# A nanobody against SsrA-binding protein

The target is SsrA-binding protein from Orientia tsutsugamushi, a partner of tmRNA in rescuing stalled bacterial ribosomes. The binding site combines strands bearing aromatic side chains with neighboring loops and helices, and reaches the target's C-terminal end.

Target sequence: MENYCKIVAQNRKAKFNYFIEDKMEAGIVLQGSELKSIRSGKVSIEDSYAAESSNEIFLYNSYIGEYKQANRFNHVPRRVRKLLLHRKEIQKIIGKLSVQGCTLVALSIYFNSKNKVKVELGLAKGKKQYDKRYAIKEQEWKKQQARIMRNKF

Starting nanobody sequence: QLQLVESGGGLVQAGGSMRLSCAASGTFTPYSMGWHRQAPGKQRELVARIVLAKPIYDDSVKGRFTISRDNTKNTVYLQMNSLKVEDTAVYYCAAMAARLDGYGLEYKRYWGQGTQVTVSS

Predicted starting complex, target first:
Amino acid sequence: MENYCKIVAQNRKAKFNYFIEDKMEAGIVLQGSELKSIRSGKVSIEDSYAAESSNEIFLYNSYIGEYKQANRFNHVPRRVRKLLLHRKEIQKIIGKLSVQGCTLVALSIYFNSKNKVKVELGLAKGKKQYDKRYAIKEQEWKKQQARIMRNKF
Amino acid sequence: QLQLVESGGGLVQAGGSMRLSCAASGTFTPYSMGWHRQAPGKQRELVARIVLAKPIYDDSVKGRFTISRDNTKNTVYLQMNSLKVEDTAVYYCAAMAARLDGYGLEYKRYWGQGTQVTVSS
Repeated sequence: MENYCKIVAQNRKAKFNYFIEDKMEAGIVLQGSELKSIRSGKVSIEDSYAAESSNEIFLYNSYIGEYKQANRFNHVPRRVRKLLLHRKEIQKIIGKLSVQGCTLVALSIYFNSKNKVKVELGLAKGKKQYDKRYAIKEQEWKKQQARIMRNKF
Repeated sequence: QLQLVESGGGLVQAGGSMRLSCAASGTFTPYSMGWHRQAPGKQRELVARIVLAKPIYDDSVKGRFTISRDNTKNTVYLQMNSLKVEDTAVYYCAAMAARLDGYGLEYKRYWGQGTQVTVSS
């Protein structure tokens, strides 16, 4: 087996719950302590998602464990991390995220063939949208979420 | 779960300055952090927030208050300059976080316990 791609973490929950309509590779801006923790496998992305801000894409809720030897130069494990994409890819994502029900998820983190850390992103829709019972619950859920957003955002 | 820890309130003379800070910790990373205030007998109102990286200000504080966020620490700051007696209130840190579930992103909001800011003339 070739060593082009060493998977560090997978988002099994997202792959189980979502239809993935499109995939793309992104770089990720890391601190030195984070890279060391990734190499030891202290990574989880099951709660993570990506979102746009000021024409850049950021990864939220990804966990990279603290690196013991970094002391006070350590990172915050779940800090917001900038993703690196070509401008055309960013514009495609912005356009797709304007579609209701479309979410940008992190599917995996891996080392590519050049030993660089990469994030596999997926444009995704929830599988529960296609069930009649789910459609009724989705309407109720959307009303609850809109109330939260209206009152607190 | 997200916890918000506020600091920086107190007494200041009109025309003075004060800086509030709020650190978020927990299992979720907030995508929006900011400040609301509640003066005695009034409803809680927005002061400023940062949404993903874009600041948004209430008109009453534009040019006097500056909100900033250190995403590496999940901490938001409110620099308050040229303070007026009308700025007297309890200031609450607020955050909004999201997580994936089977329906898409689920949003939750969080509040700090509040810190008193008193501006004396």

Residues are numbered sequentially along each chain, without an antibody numbering scheme. All structures and effects on binding described here are computed predictions rather than laboratory measurements.

## CDR3 and CDR1 at the target's strands and loops

Round 1 makes Leu105Ile in the binder's CDR3, where leucine rests against target Tyr49 and Thr103. Compared with the starting design, the variant shows a large loss of predicted affinity. No reliable pose emerges, so contacts cannot explain the loss, though isoleucine's branch near the backbone may fit poorly here.

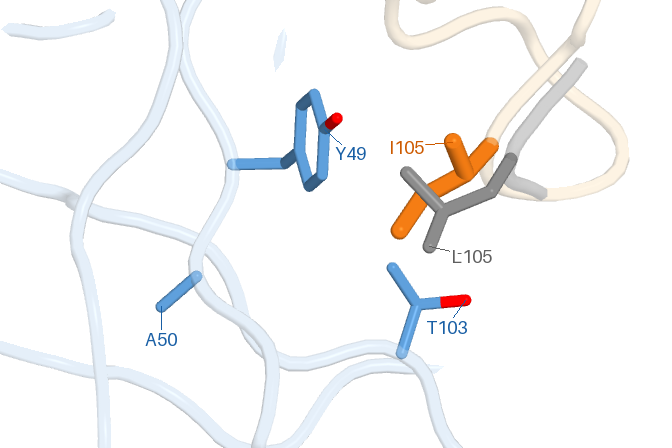
Leu105Ile, with the old side chain gray, the new one orange, and target Tyr49, Ala50 and Thr103 blue. Only one of the repeated predictions is pictured each time, with dashes for its possible hydrogen bonds; the text goes by what most predictions agree on, which may be fewer bonds.

Round 2 tries Thr27Asp in CDR1, where the threonine's backbone hydrogen-bonds to target Arg78. The predicted verdict is a greatly impaired binder, whose placement on the target is uncertain. Aspartate might seem a natural partner for arginine, but a backbone contact is no promise that the side chains can pair.

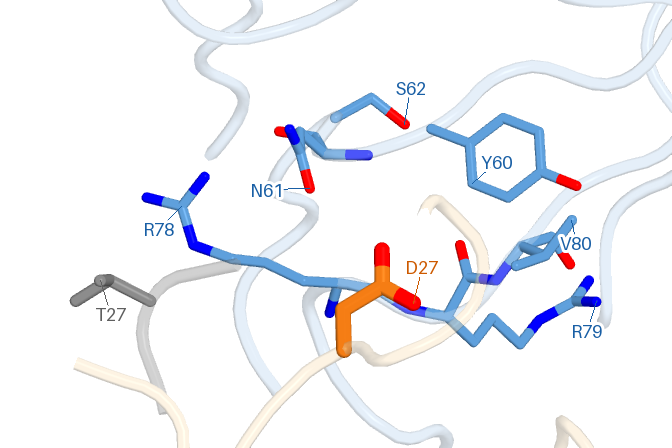
Thr27Asp, laid onto the earlier design's pose, near target Asn61, Arg78 and Arg79.

Round 3 makes Ala98Met in CDR3. The alanine sits against target Tyr49, and its backbone hydrogen-bonds to target Asn61. With methionine, the binder is expected to grip the target less well. Its pose is unresolved; perhaps the longer side chain lacks room. The starting design remains the best so far.

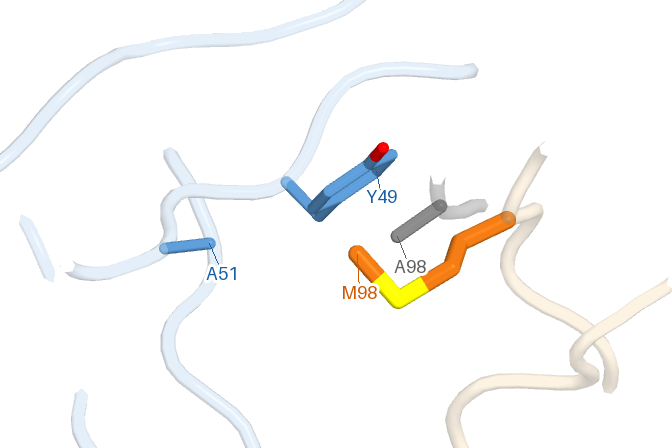
Ala98Met beside target Tyr49 and Ala51.

## CDR3 along the target's C-terminal region

Round 4 introduces Met96Leu, replacing a methionine that lies against target Ile148 and Phe153. Relative to the best design so far, this binder shows a large gain in predicted affinity, and the mutation is carried forward.

The leucine only brushes target Ile148 and Lys152. Elsewhere, binder Arg49 gains packing and a hydrogen bond with target Lys152, and the backbone of binder Asp101 bonds to target Lys128. Binder Thr27 loses its bond to target Arg78, and binder Leu105 its contact with target Thr103. The benefit may come from a shorter side chain letting the wider interface settle differently.

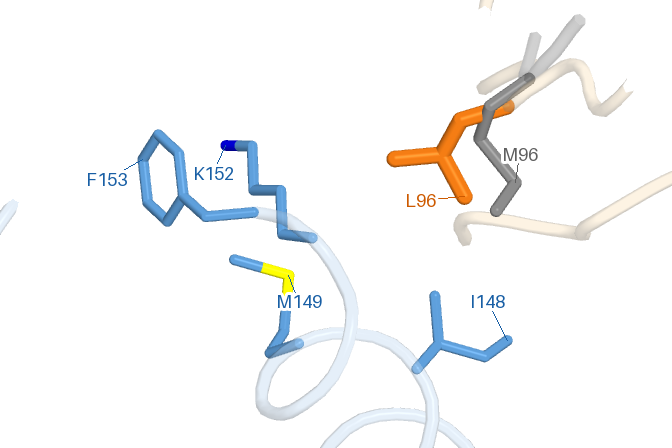
Met96Leu among target Ile148, Met149, Lys152 and Phe153.

Round 5 reverses a charge with Glu106Arg, where the glutamate leans on target Trp141. The computed verdict is a roughly equivalent binder, so glutamate stays. Arginine hydrogen-bonds to target Gln144 and binder Arg109 reaches target Phe153, while the recently gained packing with target Lys152 and bond to target Lys128 disappear. These changes plausibly cancel out.

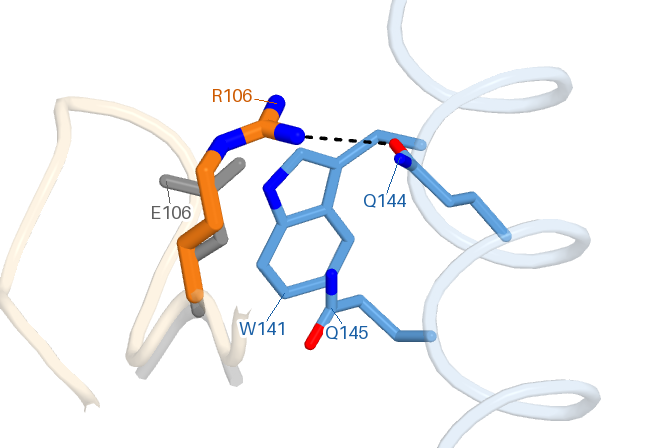
Glu106Arg beside target Trp141, Gln144 and Gln145.

## CDR2 and the middle of CDR3

Round 6 makes Val51Asp in CDR2, where valine grazes target Ser53 and Tyr60. With aspartate, the binder is predicted to grip better, and the mutation joins Met96Leu.

Aspartate itself only skims target Ser53. In CDR1, however, Thr27 recovers its bond to target Arg78, and Thr29 gains contact with target Tyr60 and a hydrogen bond to the backbone of target Asn61. A polar residue may suit this lightly contacting position and help CDR1 settle.

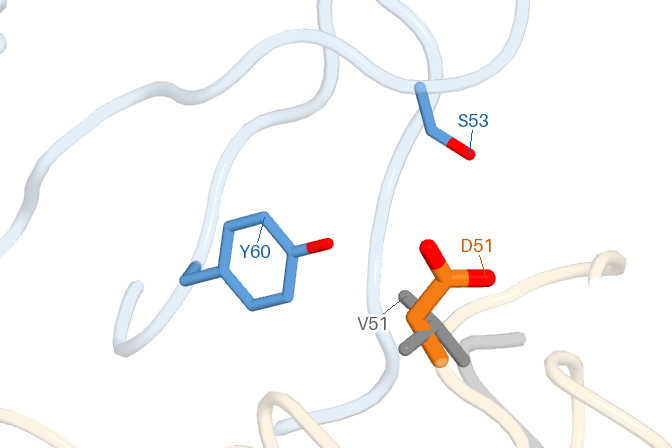
Val51Asp near target Ser53 and Tyr60.

Round 7 tries Gly104Phe in CDR3, where the glycine's backbone hydrogen-bonds to target Tyr18. Against the best design so far, the variant shows a large loss of modelled affinity. The ring meets target Lys137, Glu138 and Trp141, but binder Asp101 loses its backbone bond to target Tyr18, and binder Gly102 its backbone pairing with target Lys127 and Lys128. Glycine probably permits a loop shape worth more than the added packing.

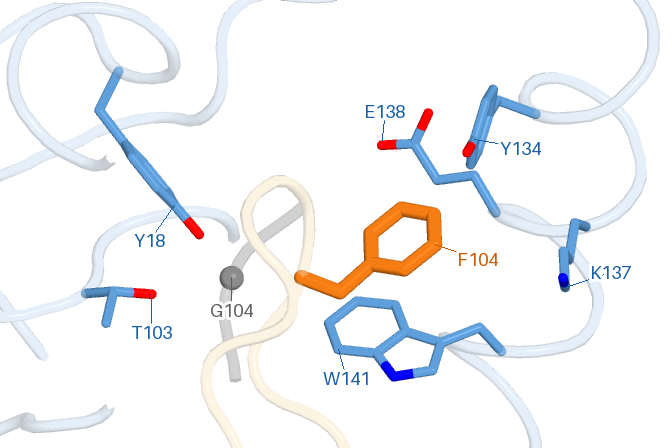
Gly104Phe with target Tyr18, Lys137, Glu138 and Trp141.

Round 8 makes Arg49Tyr in CDR2, where arginine lies along target Lys152 and Phe153. The prediction is a severely impaired binder. Tyrosine finds no lasting contact with the target, and framework residue His36 loses its hold on target Phe153. A rigid ring apparently cannot stand in for the long, flexible, positively charged arginine.

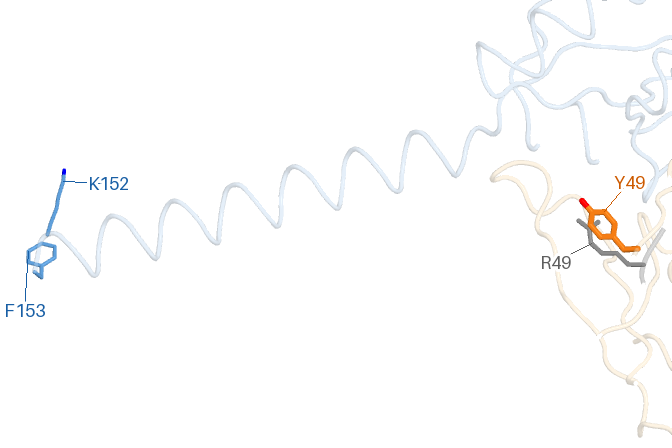
Arg49Tyr near target Lys152 and Phe153.

## Polar side chains across the CDRs

Round 9 introduces Thr29Val in CDR1. The threonine touches target Tyr60 and Val80, hydrogen-bonds to the backbones of target Asn61 and Arg78, and also bonds to that asparagine through its own backbone. With valine, the binder is expected to grip far less well.

Valine keeps the bond from its own backbone and rests against target Arg78, but the bonds to the target's backbone vanish. Since the two side chains are similar in shape, the missing hydroxyl is the likely cause.

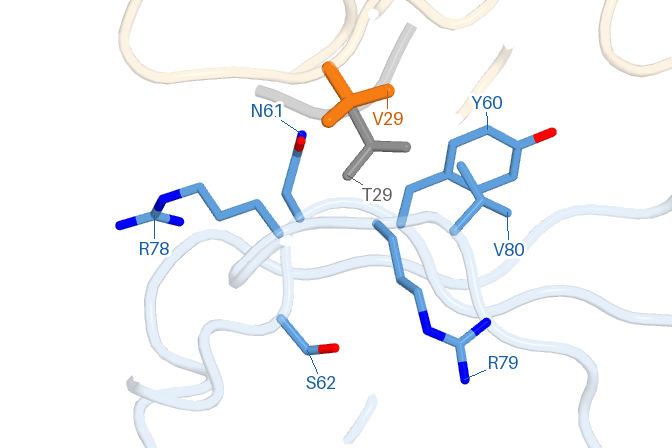
Thr29Val among target Tyr60, Asn61, Arg78 and Val80.

Round 10 tries Arg49Ser, again replacing the arginine that contacts target Lys152 and Phe153. Compared with the best design so far, predicted affinity falls steeply. Serine still touches target Phe153 and bonds to the backbone of target Lys152, yet CDR1 loses the contacts it gained in round 6. Tyrosine also cost binder Thr29 those contacts, suggesting that arginine helps position the whole nanobody.

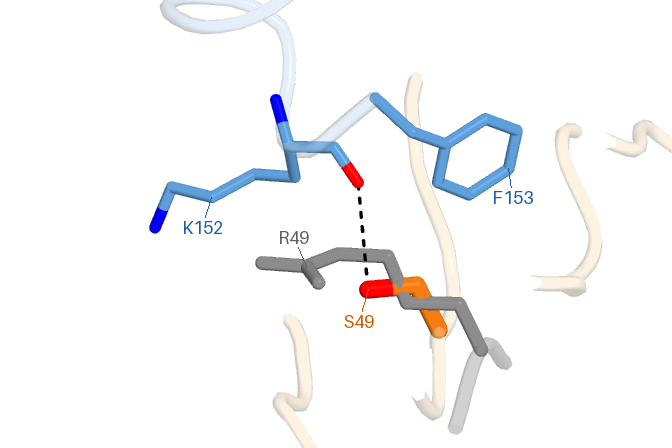
Arg49Ser near target Lys152 and Phe153.

Round 11 makes Asp101Leu in CDR3. The aspartate lies against target Trp141 and hydrogen-bonds to it, while its backbone bonds to target Tyr18 and Lys128. The computed verdict is an impaired binder. Leucine retains only the bond to target Tyr18, and neighboring binder Gly102 loses bonds to target Tyr18 and Lys127. Aspartate's polar contact probably helps hold this turn in place.

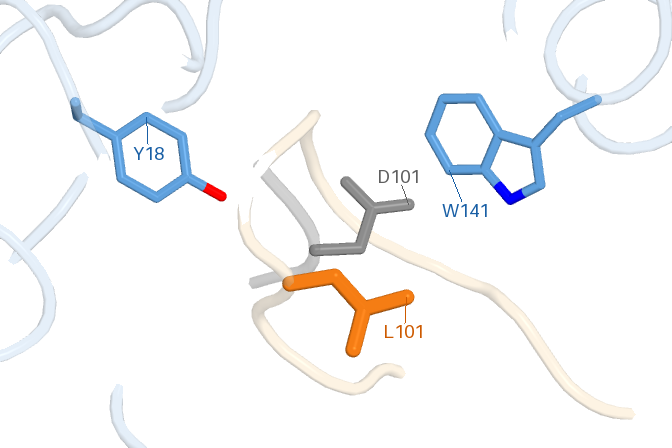
Asp101Leu with target Tyr18 and Trp141.

Round 12 tries Glu106Trp, where the glutamate now makes only glancing contact with target Trp141 and Gln145. With tryptophan, the modelled grip is far weaker, and there is no dependable pose to inspect. Because arginine was tolerated in an earlier design, rigid bulk seems a likelier problem than loss of negative charge.

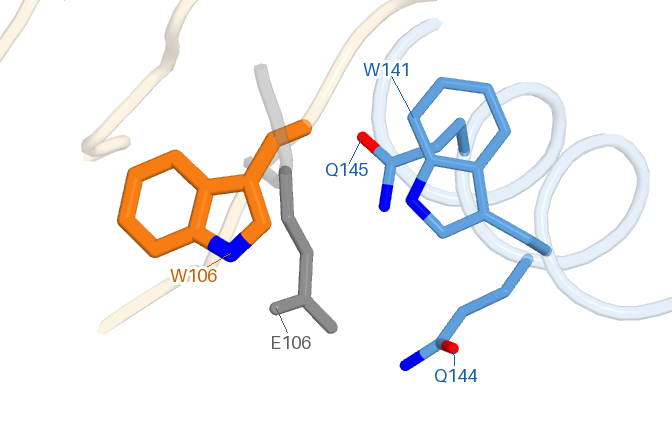
Glu106Trp, laid onto the earlier design's pose, beside target Trp141, Gln144 and Gln145.

## Packing positions in CDR1 and CDR2

Round 13 makes Ser32Tyr in CDR1, where serine sits against target Phe153. Relative to the best design so far, still Met96Leu + Val51Asp, the variant loses predicted affinity. Tyrosine keeps that contact, but binder Thr29 and Asn74 lose bonds to the backbones of target Asn61 and Arg78, respectively. Accommodating the ring may shift the binder.

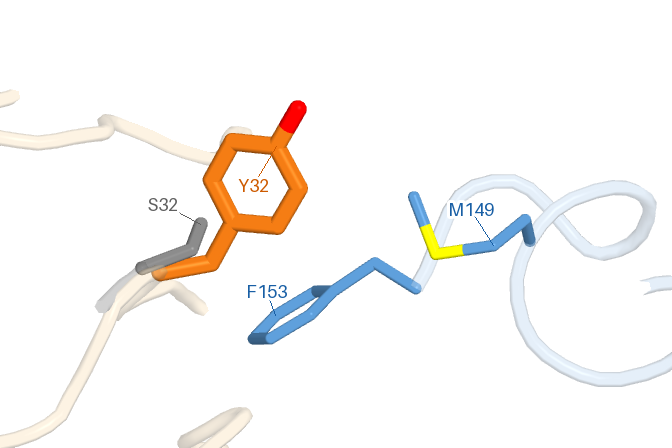
Ser32Tyr beside target Met149 and Phe153.

Round 14 introduces Leu52Ala in CDR2, where leucine contacts target Ser53, Phe58, Tyr60 and Val80. The predicted verdict is an improved binder, and the mutation is kept. Alanine touches only target Phe58, but binder Asp51 and the backbones of binder Ala53 and Lys54 now hydrogen-bond to target Ser53. The smaller side chain probably lets the loop approach closely enough to form these bonds.

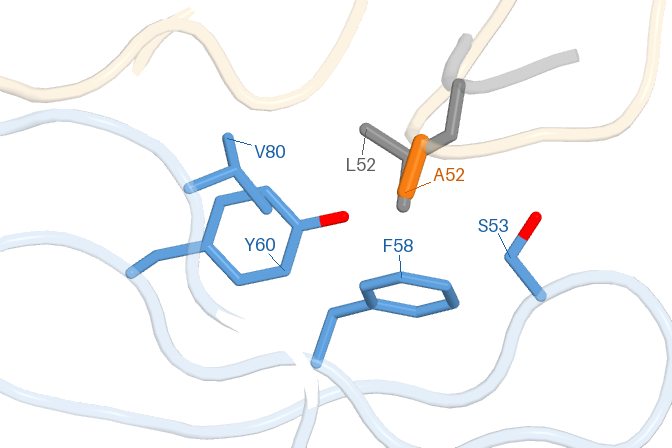
Leu52Ala among target Ser53, Phe58, Tyr60 and Val80.

Round 15 tries Thr29Asn, with the threonine still touching target Tyr60 and Val80 and bonding to target Asn61 and Arg78. With asparagine, the binder is predicted to grip less well, so threonine stays. Of this residue's contacts, only the bond from its own backbone to target Asn61 survives. Together with the valine result, this suggests that the position needs both threonine's hydroxyl and its compact shape.

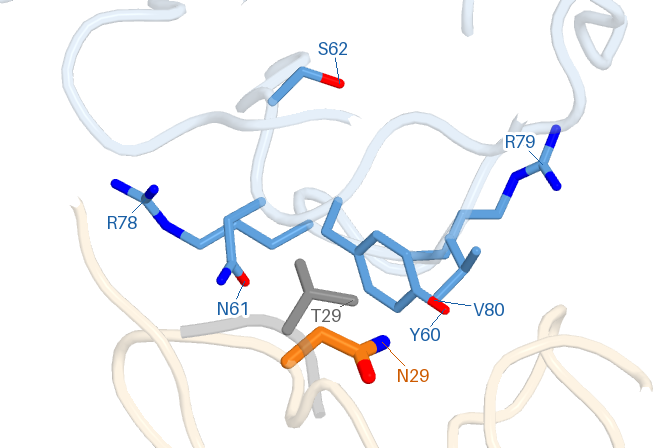
Thr29Asn among target Tyr60, Asn61, Arg78 and Val80.

## The whole interface

The best design overall carries Val51Asp + Leu52Ala + Met96Leu. It is predicted to bind far better than the start, with a confidently modelled interface.

Its sequence: QLQLVESGGGLVQAGGSMRLSCAASGTFTPYSMGWHRQAPGKQRELVARIDAAKPIYDDSVKGRFTISRDNTKNTVYLQMNSLKVEDTAVYYCAALAARLDGYGLEYKRYWGQGTQVTVSS

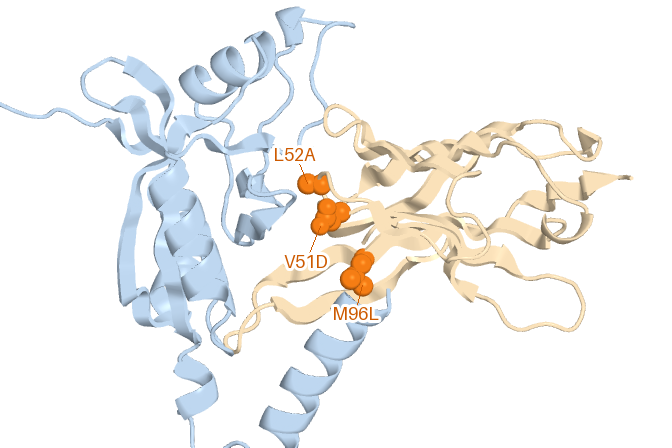
The final complex, with the target pale blue, the binder pale orange, and the side chains of Val51Asp + Leu52Ala + Met96Leu as orange spheres.

The predictions favor a binder that combines backbone hydrogen bonds with close fits against the target's aromatic residues. In CDR1, they favor threonine at 29, reaching the backbones of target Asn61 and Arg78, and threonine over aspartate at 27. In CDR2, they favor polar Asp51 and small Ala52 near target Ser53. Around target Phe153, the preferred binder residues are long, charged Arg49, small Ser32 and aliphatic Leu96.

In CDR3, they favor small Ala98 and Leu105, rather than its isomer isoleucine, against target Tyr49, with Asp101 and Gly104 in a turn whose backbone meets target Tyr18, Lys127 and Lys128. Binder position 106 accepts a flexible side chain of either charge. The predictions argue against aromatic bulk at binder positions 32, 49, 104 and 106, and against trading the hydrogen-bonding side chains at 29 and 101 for hydrophobic ones.